Substitutions in a minibinder against a mycobacterial STAS domain protein

The target is a STAS domain-containing protein from Mycobacteriaceae.

Target sequence: MSQNRPDEGDGDDVETSDPPEGWYVEHYSVGHLVVVAVNGEVDALTAPRLTTAIREARAAAPEAGLIVDLPRVEFLASAGVTALLATRNQVPPSTPFGVVAGGSARRSMSVLGLDSVIALYRTVDEALTDTADG

Starting binder sequence: SREKRRKAMKQFREFVAKNGEGFPEYFAEEARIYEEKLRKAGGLSEEEIREKMKELRKAQARLKRAMLSNVYEYLLQNN

Folding the sequences together gives this model.
């Protein structure tokens, strides 16, 4: 059976369309860090935009450590985890890289053991403190 | 070096022992949330939902392989 939708032409099952209404990502500097903050979920639809925003933030502050802030994510989907792993591989090991997330998202990441390769923080302030001492 | 590889492999085995049970739990929870979202949105037949869940399972298999590979590579770099 065909998986194509008529209203999208002959497109495939991969969605790269516009993000949900109200969804956005931005970046800003805080001390020695650049923070990429996502307002909304990170899933197959939005993960590519997160990846682009990370690239832009790193280009704007190439010497900064990187924090991805996920304040509205309740469960980090596989596409989001994949994007963070790809970012880990691109950021030099000596450059700080971490994720700020709330309870449910932190639990899903910890269950995967993602905290073994990417630092997890409860707040941006925690990340600033942890990376400034190092 | 051979010593770096031995240390990384020991740490990798410890990672798998500690976290290997977590992959099924994470994937099952992801699948449950995704299916609930699909059904709540409406407009999909049972066959269409099954196809989207099949696509998710493929993405999950890719993530599992990527996660294990990335952990091992990270451990090699940091020893």
């Amino acid at each position: 059976m065909s998986q194509n939708r008529p209203d999208e032409g002959d497109g495939d099952d991969v969605e790269t369309s516009d993000p949900p209404e109200g969804w956005y990502v931005e970046h800003y500097s805080v001390g020695h860090l650049v923070v990429v903050a996502v307002n909304g979920e990170v899933d197959a639809l939005t993960a590519p935009r997160l990846t682009t925003a990370i690239r832009e933030a790193r280009a704007a502050a190439p010497e900064a450590g990187l924090i991805v802030d996920l304040p509205r994510v309740e469960f980090l989907a596989s596409a989001g985890v994949t994007a963070l792993l790809a970012t880990r591989n691109q950021v030099p090991p000596s450059t700080p890289f971490g994720v700020v997330a709330g309870g449910s998202a932190r639990r899903s990441m910890s269950v995967l053991g993602l905290d073994s390769v990417i630092a997890l923080y409860r707040t941006v302030d925690e990340a600033l403190t942890d990376t400034a001492d190092g | 070096s051979r010593e770096k590889r031995r240390k990384a492999m020991k740490q990798f085995r410890e990672f798998v022992a500690k976290n290997g049970e977590g992959f099924p739990e994470y994937f099952a929870e992801e699948a449950r949330i995704y299916e609930e979202k699909l059904r709540k949105a409406g407009g999909l037949s049972e066959e269409e939902i099954r196809e989207k869940m099949k696509e998710l399972r493929k993405a999950q298999a890719r993530l599992k392989r990527a996660m294990l590979s990335n952990v091992y590579e990270y451990l090699l770099q940091n020893n």

Every structure and binding outcome here is a computed prediction, and nothing has been measured.

What happens when the starting binder takes K37->Y in helix 1 and E47->F in helix 2?

Result: Predicted affinity stays about the same. Binder K37 forms a salt bridge with target D43, which the uncharged tyrosine gives up without finding another partner. Position 47 makes no lasting target contact as either residue. The salt bridge therefore seems dispensable, perhaps because water competes for exposed charges. The starting binder remains the working design, the best so far and the basis for the next comparison.

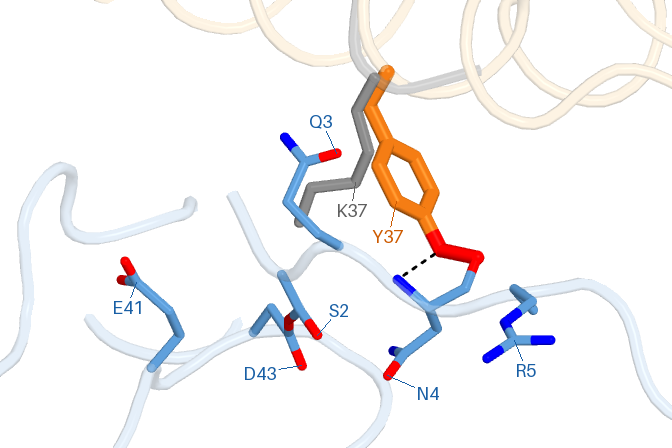
K37->Y near target E41 and D43, with the old side chain in gray, the new one in orange and target residues in blue. In every panel, a dashed line is a polar contact in that particular model; the text counts only contacts that most of the models share.

How does the binder respond to E30->I in helix 1 together with L63->Y in helix 2?

Result: The modelled interaction gets much weaker. In the working design, binder E30 lies against target F75, A77 and S78 and hydrogen bonds to both the backbone and side chain of S78, while binder L63 rests on target S78 and V81. Isoleucine cannot make those bonds, and tyrosine may crowd the site. The variant cannot be placed reliably on the target, so its contacts are unknown and neither explanation is established. Both substitutions are dropped.

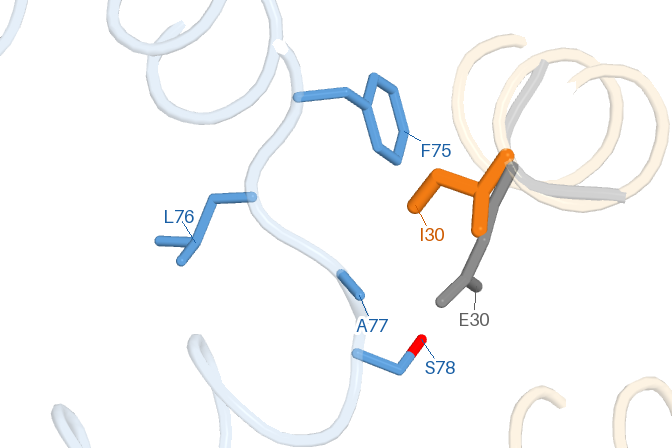
E30->I, overlaid on the earlier design's pose, beside target F75, L76, A77 and S78.

What comes of the neighboring helix 2 substitutions A66->E and M67->I?

Result: Predicted affinity rises sharply. Binder A66 grazes target L85, whereas E66 brushes target T82. Binder M67 sits against target L85 and L114, and I67 keeps L114 while exchanging L85 for L112. A stiffer, branched side chain may suit this leucine-rich surface, but these modest shifts do not readily explain so large a gain, and neither substitution is tested alone. Both enter the working design.

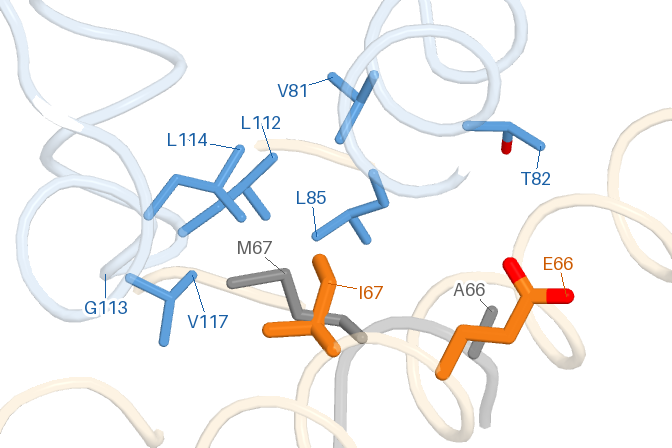
A66->E and M67->I with target V81, T82, L85, L112 and L114.

What does N79->Q do at the binder's C-terminus?

Result: It is predicted to be harmless, with no real gain. Neither amide side chain holds a contact with the target from this loop position, so the extra length has no apparent use. The working design keeps N79.

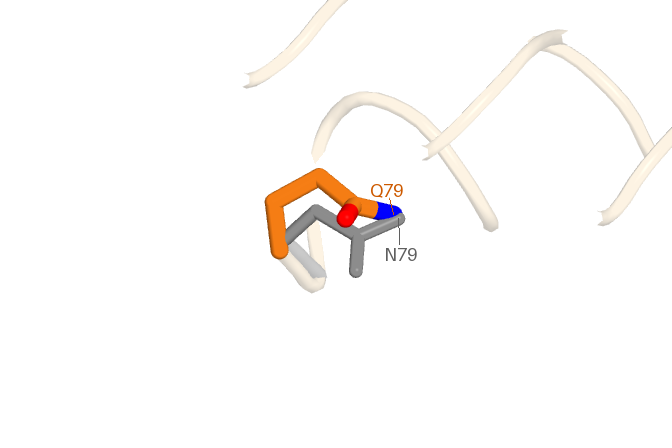
N79->Q, with no target residue near enough to be drawn.

What follows from L63->N in helix 2?

Result: This substitution is predicted to strengthen binding. The binder's leucine touches target S78 and V81, while asparagine leaves V81, stays against S78 and adds a hydrogen bond to it. A small amide plausibly suits the serine better than a hydrocarbon does.

Other contacts shift too, so the new bond may be only part of the reason. Binder N19 now meets target L112 and G113, and binder Y26 gains a hydrogen bond to the backbone of target A77. Meanwhile binder I67 leaves target L112 and L114, and binder N70 loses a hydrogen bond to target R88. N63 is carried forward.

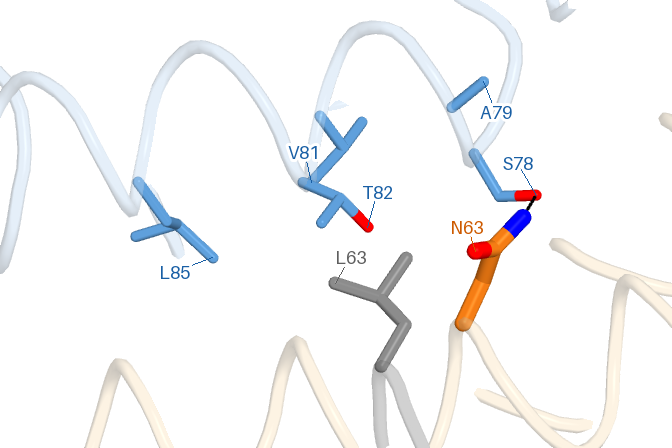
L63->N beside target S78, V81 and T82.

How does the design fare with E29->V in helix 1 and E73->Y in helix 2?

Result: Predicted affinity hardly moves. Valine lies against target F75 just as binder E29 does, which suggests that this contact needs no charge. Binder E73 rests against target N89, and the tyrosine only skims it, so the ring adds little contact surface. Neither substitution is kept.

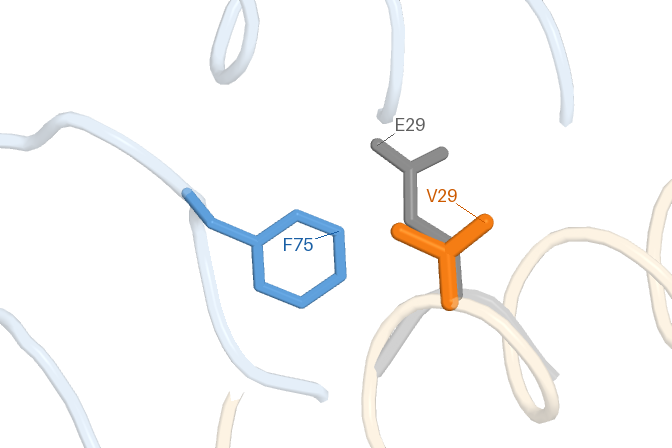
E29->V next to target F75.

What is the effect of N63->Q in helix 2?

Result: The modelled interaction is about as strong as before. The binder's glutamine still touches target S78, but its hydrogen bond goes to target T82 instead. With hydroxyl groups on successive turns of the target helix, either amide length can apparently find a partner. N63 stays.

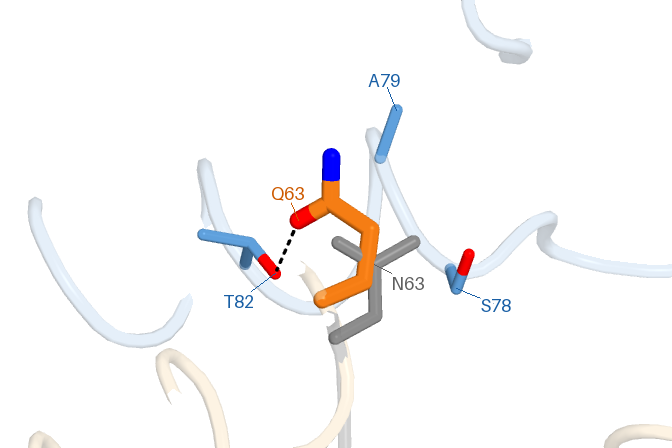
N63->Q with target S78, A79 and T82.

What happens with Y26->R in helix 1?

Result: Predicted affinity decreases. Binder Y26 nestles among target F75, S78, S108 and L112 and hydrogen bonds to the target backbone at L76, A77 and S78. Arginine keeps F75, S108 and L112, reaches V111 and hydrogen bonds to S108, but it loses those backbone bonds and brings a positive charge close to target R107. Elsewhere, binder I67 gains contact with target T82, and binder Y74 loses a backbone hydrogen bond with target N89.

The lost backbone anchoring and the charge repulsion are likely reasons for the decline. The working design keeps Y26.

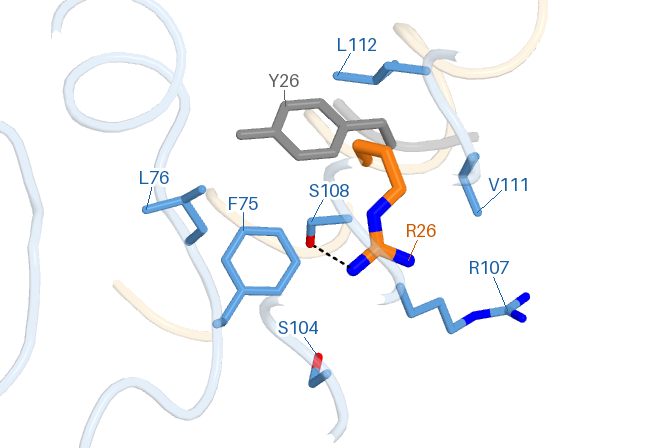
Y26->R among target F75, L76, R107, S108, V111 and L112.

What does reversing a charge in helix 1 with E29->R do?

Result: Little change in binding is predicted. Binder R29 leans on target F75 as the glutamate does. Both side chains have a hydrocarbon stem that can lie against a ring, and the charge at the tip seems unimportant here. E29 is retained.

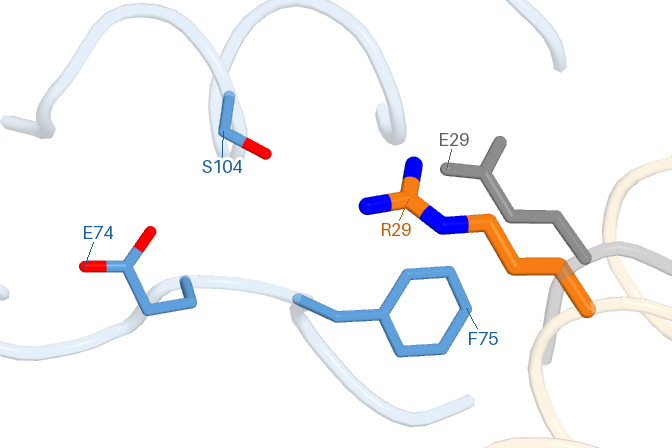
E29->R near target E74, F75 and S104.

How does F15->S in helix 1 affect the design?

Result: Predicted affinity falls steeply. Binder F15 covers target G113, while serine makes no persistent target contact. Glycine has no side chain, so it leaves backbone exposed for a broad ring to lie on, a surface that serine is probably too small to reach.

The losses spread: binder N19 leaves target G113, binder Y26 loses its bond to the target A77 backbone, and binder E73 leaves target N89. This suggests that F15 helps seat the whole binder, and it stays.

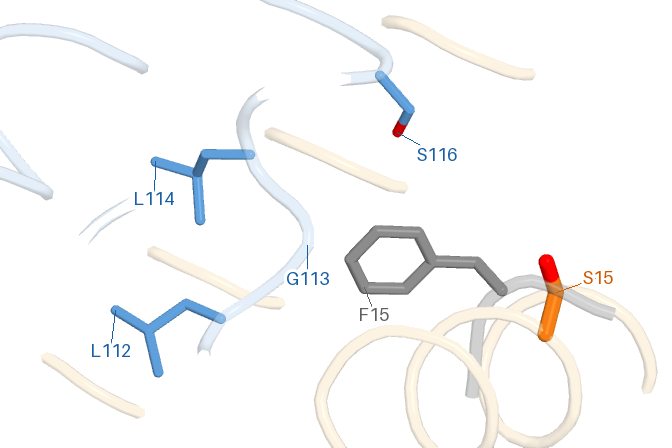
F15->S facing target L112, G113, L114 and S116.

What comes of Y74->F in helix 2?

Result: The substitution is predicted to be neutral. Both binder rings rest against target R88 and V117, and the backbone hydrogen bond with target N89 persists. The tyrosine hydroxyl therefore appears to contribute little. The working design keeps Y74.

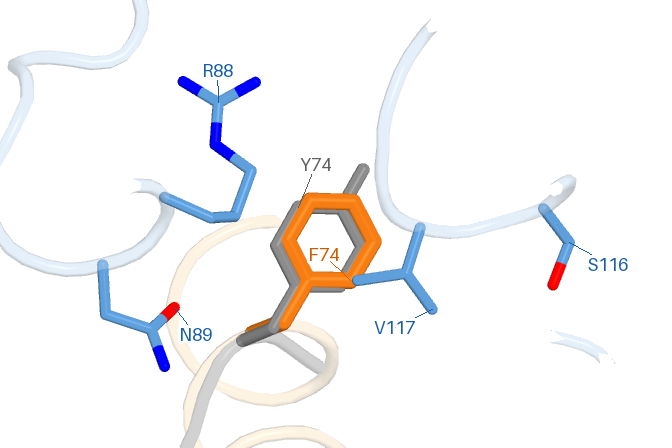
Y74->F beside target R88, N89 and V117.

What about F15->L in helix 1?

Result: This is predicted to weaken binding greatly. In place of the binder phenylalanine's close fit on target G113, leucine makes only glancing contact with G113, S116 and V117. Binder N19 again loses G113. Leucine is hydrophobic too, so the position seems to need the size or flat face of the ring as well. The substitution is dropped.

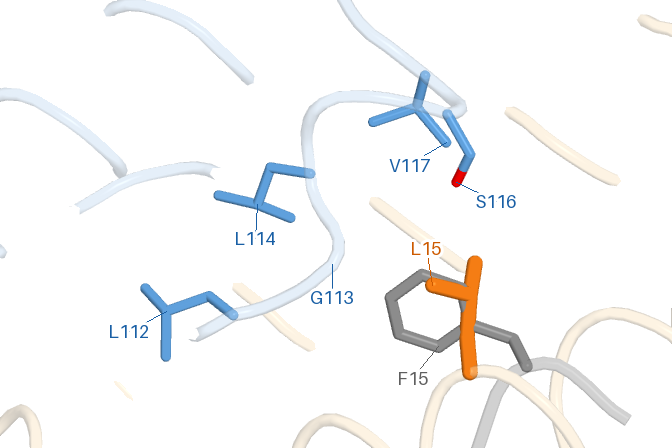
F15->L near target G113, S116 and V117.

What does the shorter side chain of E29->D do in helix 1?

Result: Predicted affinity is essentially unchanged. Binder D29 still reaches target F75, so this contact seems as forgiving of length as of charge. The working design is unaltered.

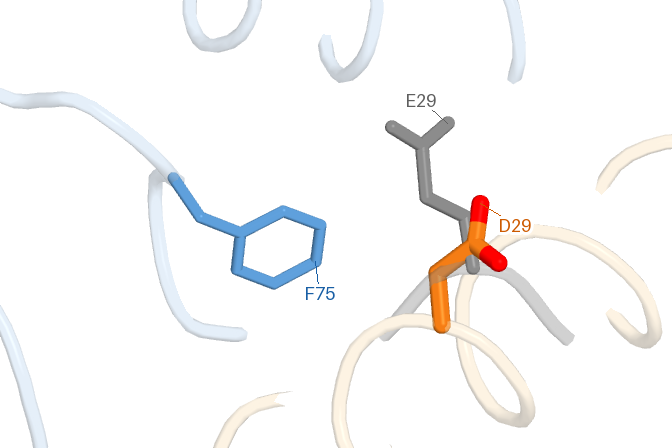
E29->D alongside target F75.

How do F15->I and E29->L, both in helix 1, fare together?

Result: The pair is predicted to be very harmful. Binder I15 settles against target S116 instead of G113, while binder L29 preserves the contact with target F75. Binder V71 gains contact with target L85, but binder Y26 loses its bond to the target A77 backbone.

The substitutions are not separated here. Still, position 29 has tolerated other residues and position 15 has not, so losing the ring is the likelier cause. Neither is kept.

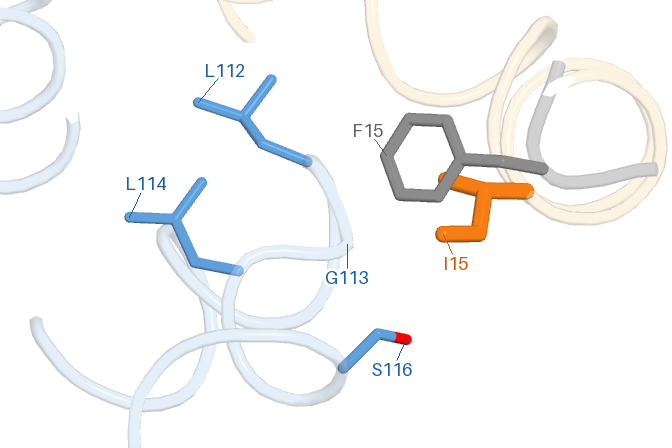
F15->I with target L112, G113, L114 and S116.

What follows from N70->S and Q77->D in helix 2?

Result: The modelled interaction holds roughly steady. Binder S70 keeps the asparagine's contact with target L85 and the backbone hydrogen bond with target N89, but loses the side-chain bond to N89. Binder Q77 hydrogen bonds to the N89 backbone, whereas D77 has no stable target contact. The lost bonds seem to be worth little, possibly because water can replace them. N70 and Q77 remain.

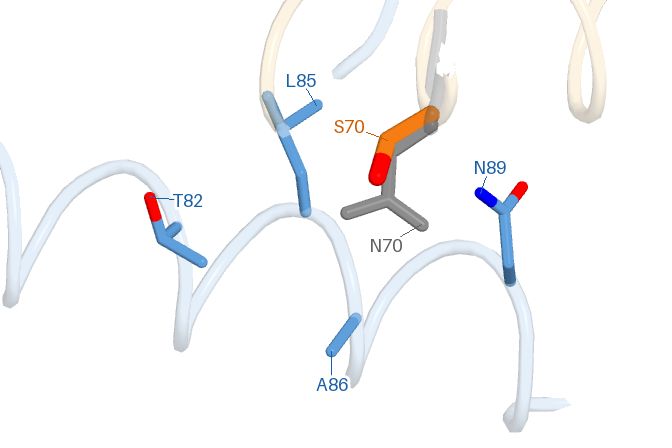
N70->S near target T82, L85, A86 and N89.

What does E30->I in helix 1 do by itself?

Result: Predicted affinity falls. Binder I30 retains contact with target F75 but loses A77 and S78, including the hydrogen bonds that glutamate makes to S78. That serine lies at the start of a target helix, where free backbone NH groups suit a carboxylate, and isoleucine cannot accept their bonds.

The decline is smaller than with the earlier pairing of E30->I and L63->Y, although the working design has changed since then. E30 stays.

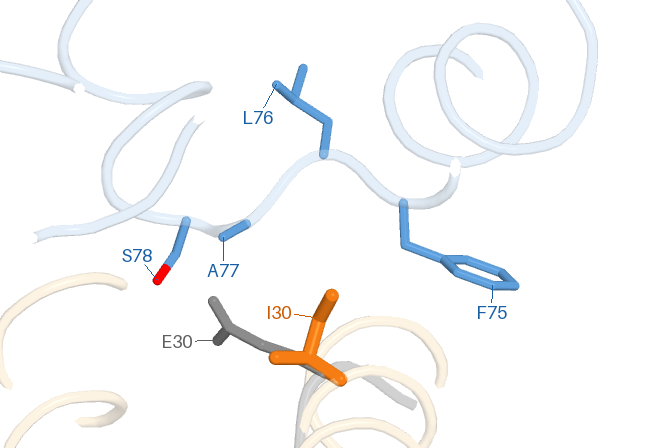
E30->I beside target F75, L76, A77 and S78.

Which design comes out best overall?

It is the one carrying L63->N, A66->E and M67->I. Its interface is modelled with confidence, and it is predicted to bind much more strongly than the starting binder.

Final binder sequence: SREKRRKAMKQFREFVAKNGEGFPEYFAEEARIYEEKLRKAGGLSEEEIREKMKELRKAQARNKREILSNVYEYLLQNN

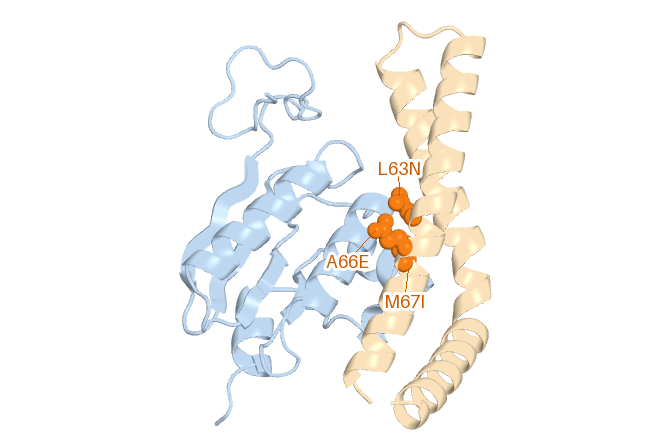
The whole final complex, with the target in pale blue, the binder in pale orange and the side chains that differ from the start as orange spheres.

What does this target want from a binder?

In binder helix 1, the predictions favor a phenylalanine at 15 lying over target G113, a tyrosine at 26 bonding to the backbone from target L76 to S78, and a glutamate at 30 accepting hydrogen bonds from target S78.

In binder helix 2, they favor an amide at 63, asparagine or glutamine, within reach of target S78 or T82. They also favor E66 and I67 as a pair, which in the final model meet target T82 and the hydrophobic V81 and L85, respectively. Either tyrosine or phenylalanine serves at 74, against target R88 and V117.

Binder position 29 accepts varied side chains against target F75, and the substitutions tried at 37, 47, 70, 73, 77 and 79 make little predicted difference. The predictions argue against small or aliphatic residues at 15, arginine at 26 near target R107, and isoleucine at 30, especially alongside tyrosine at 63.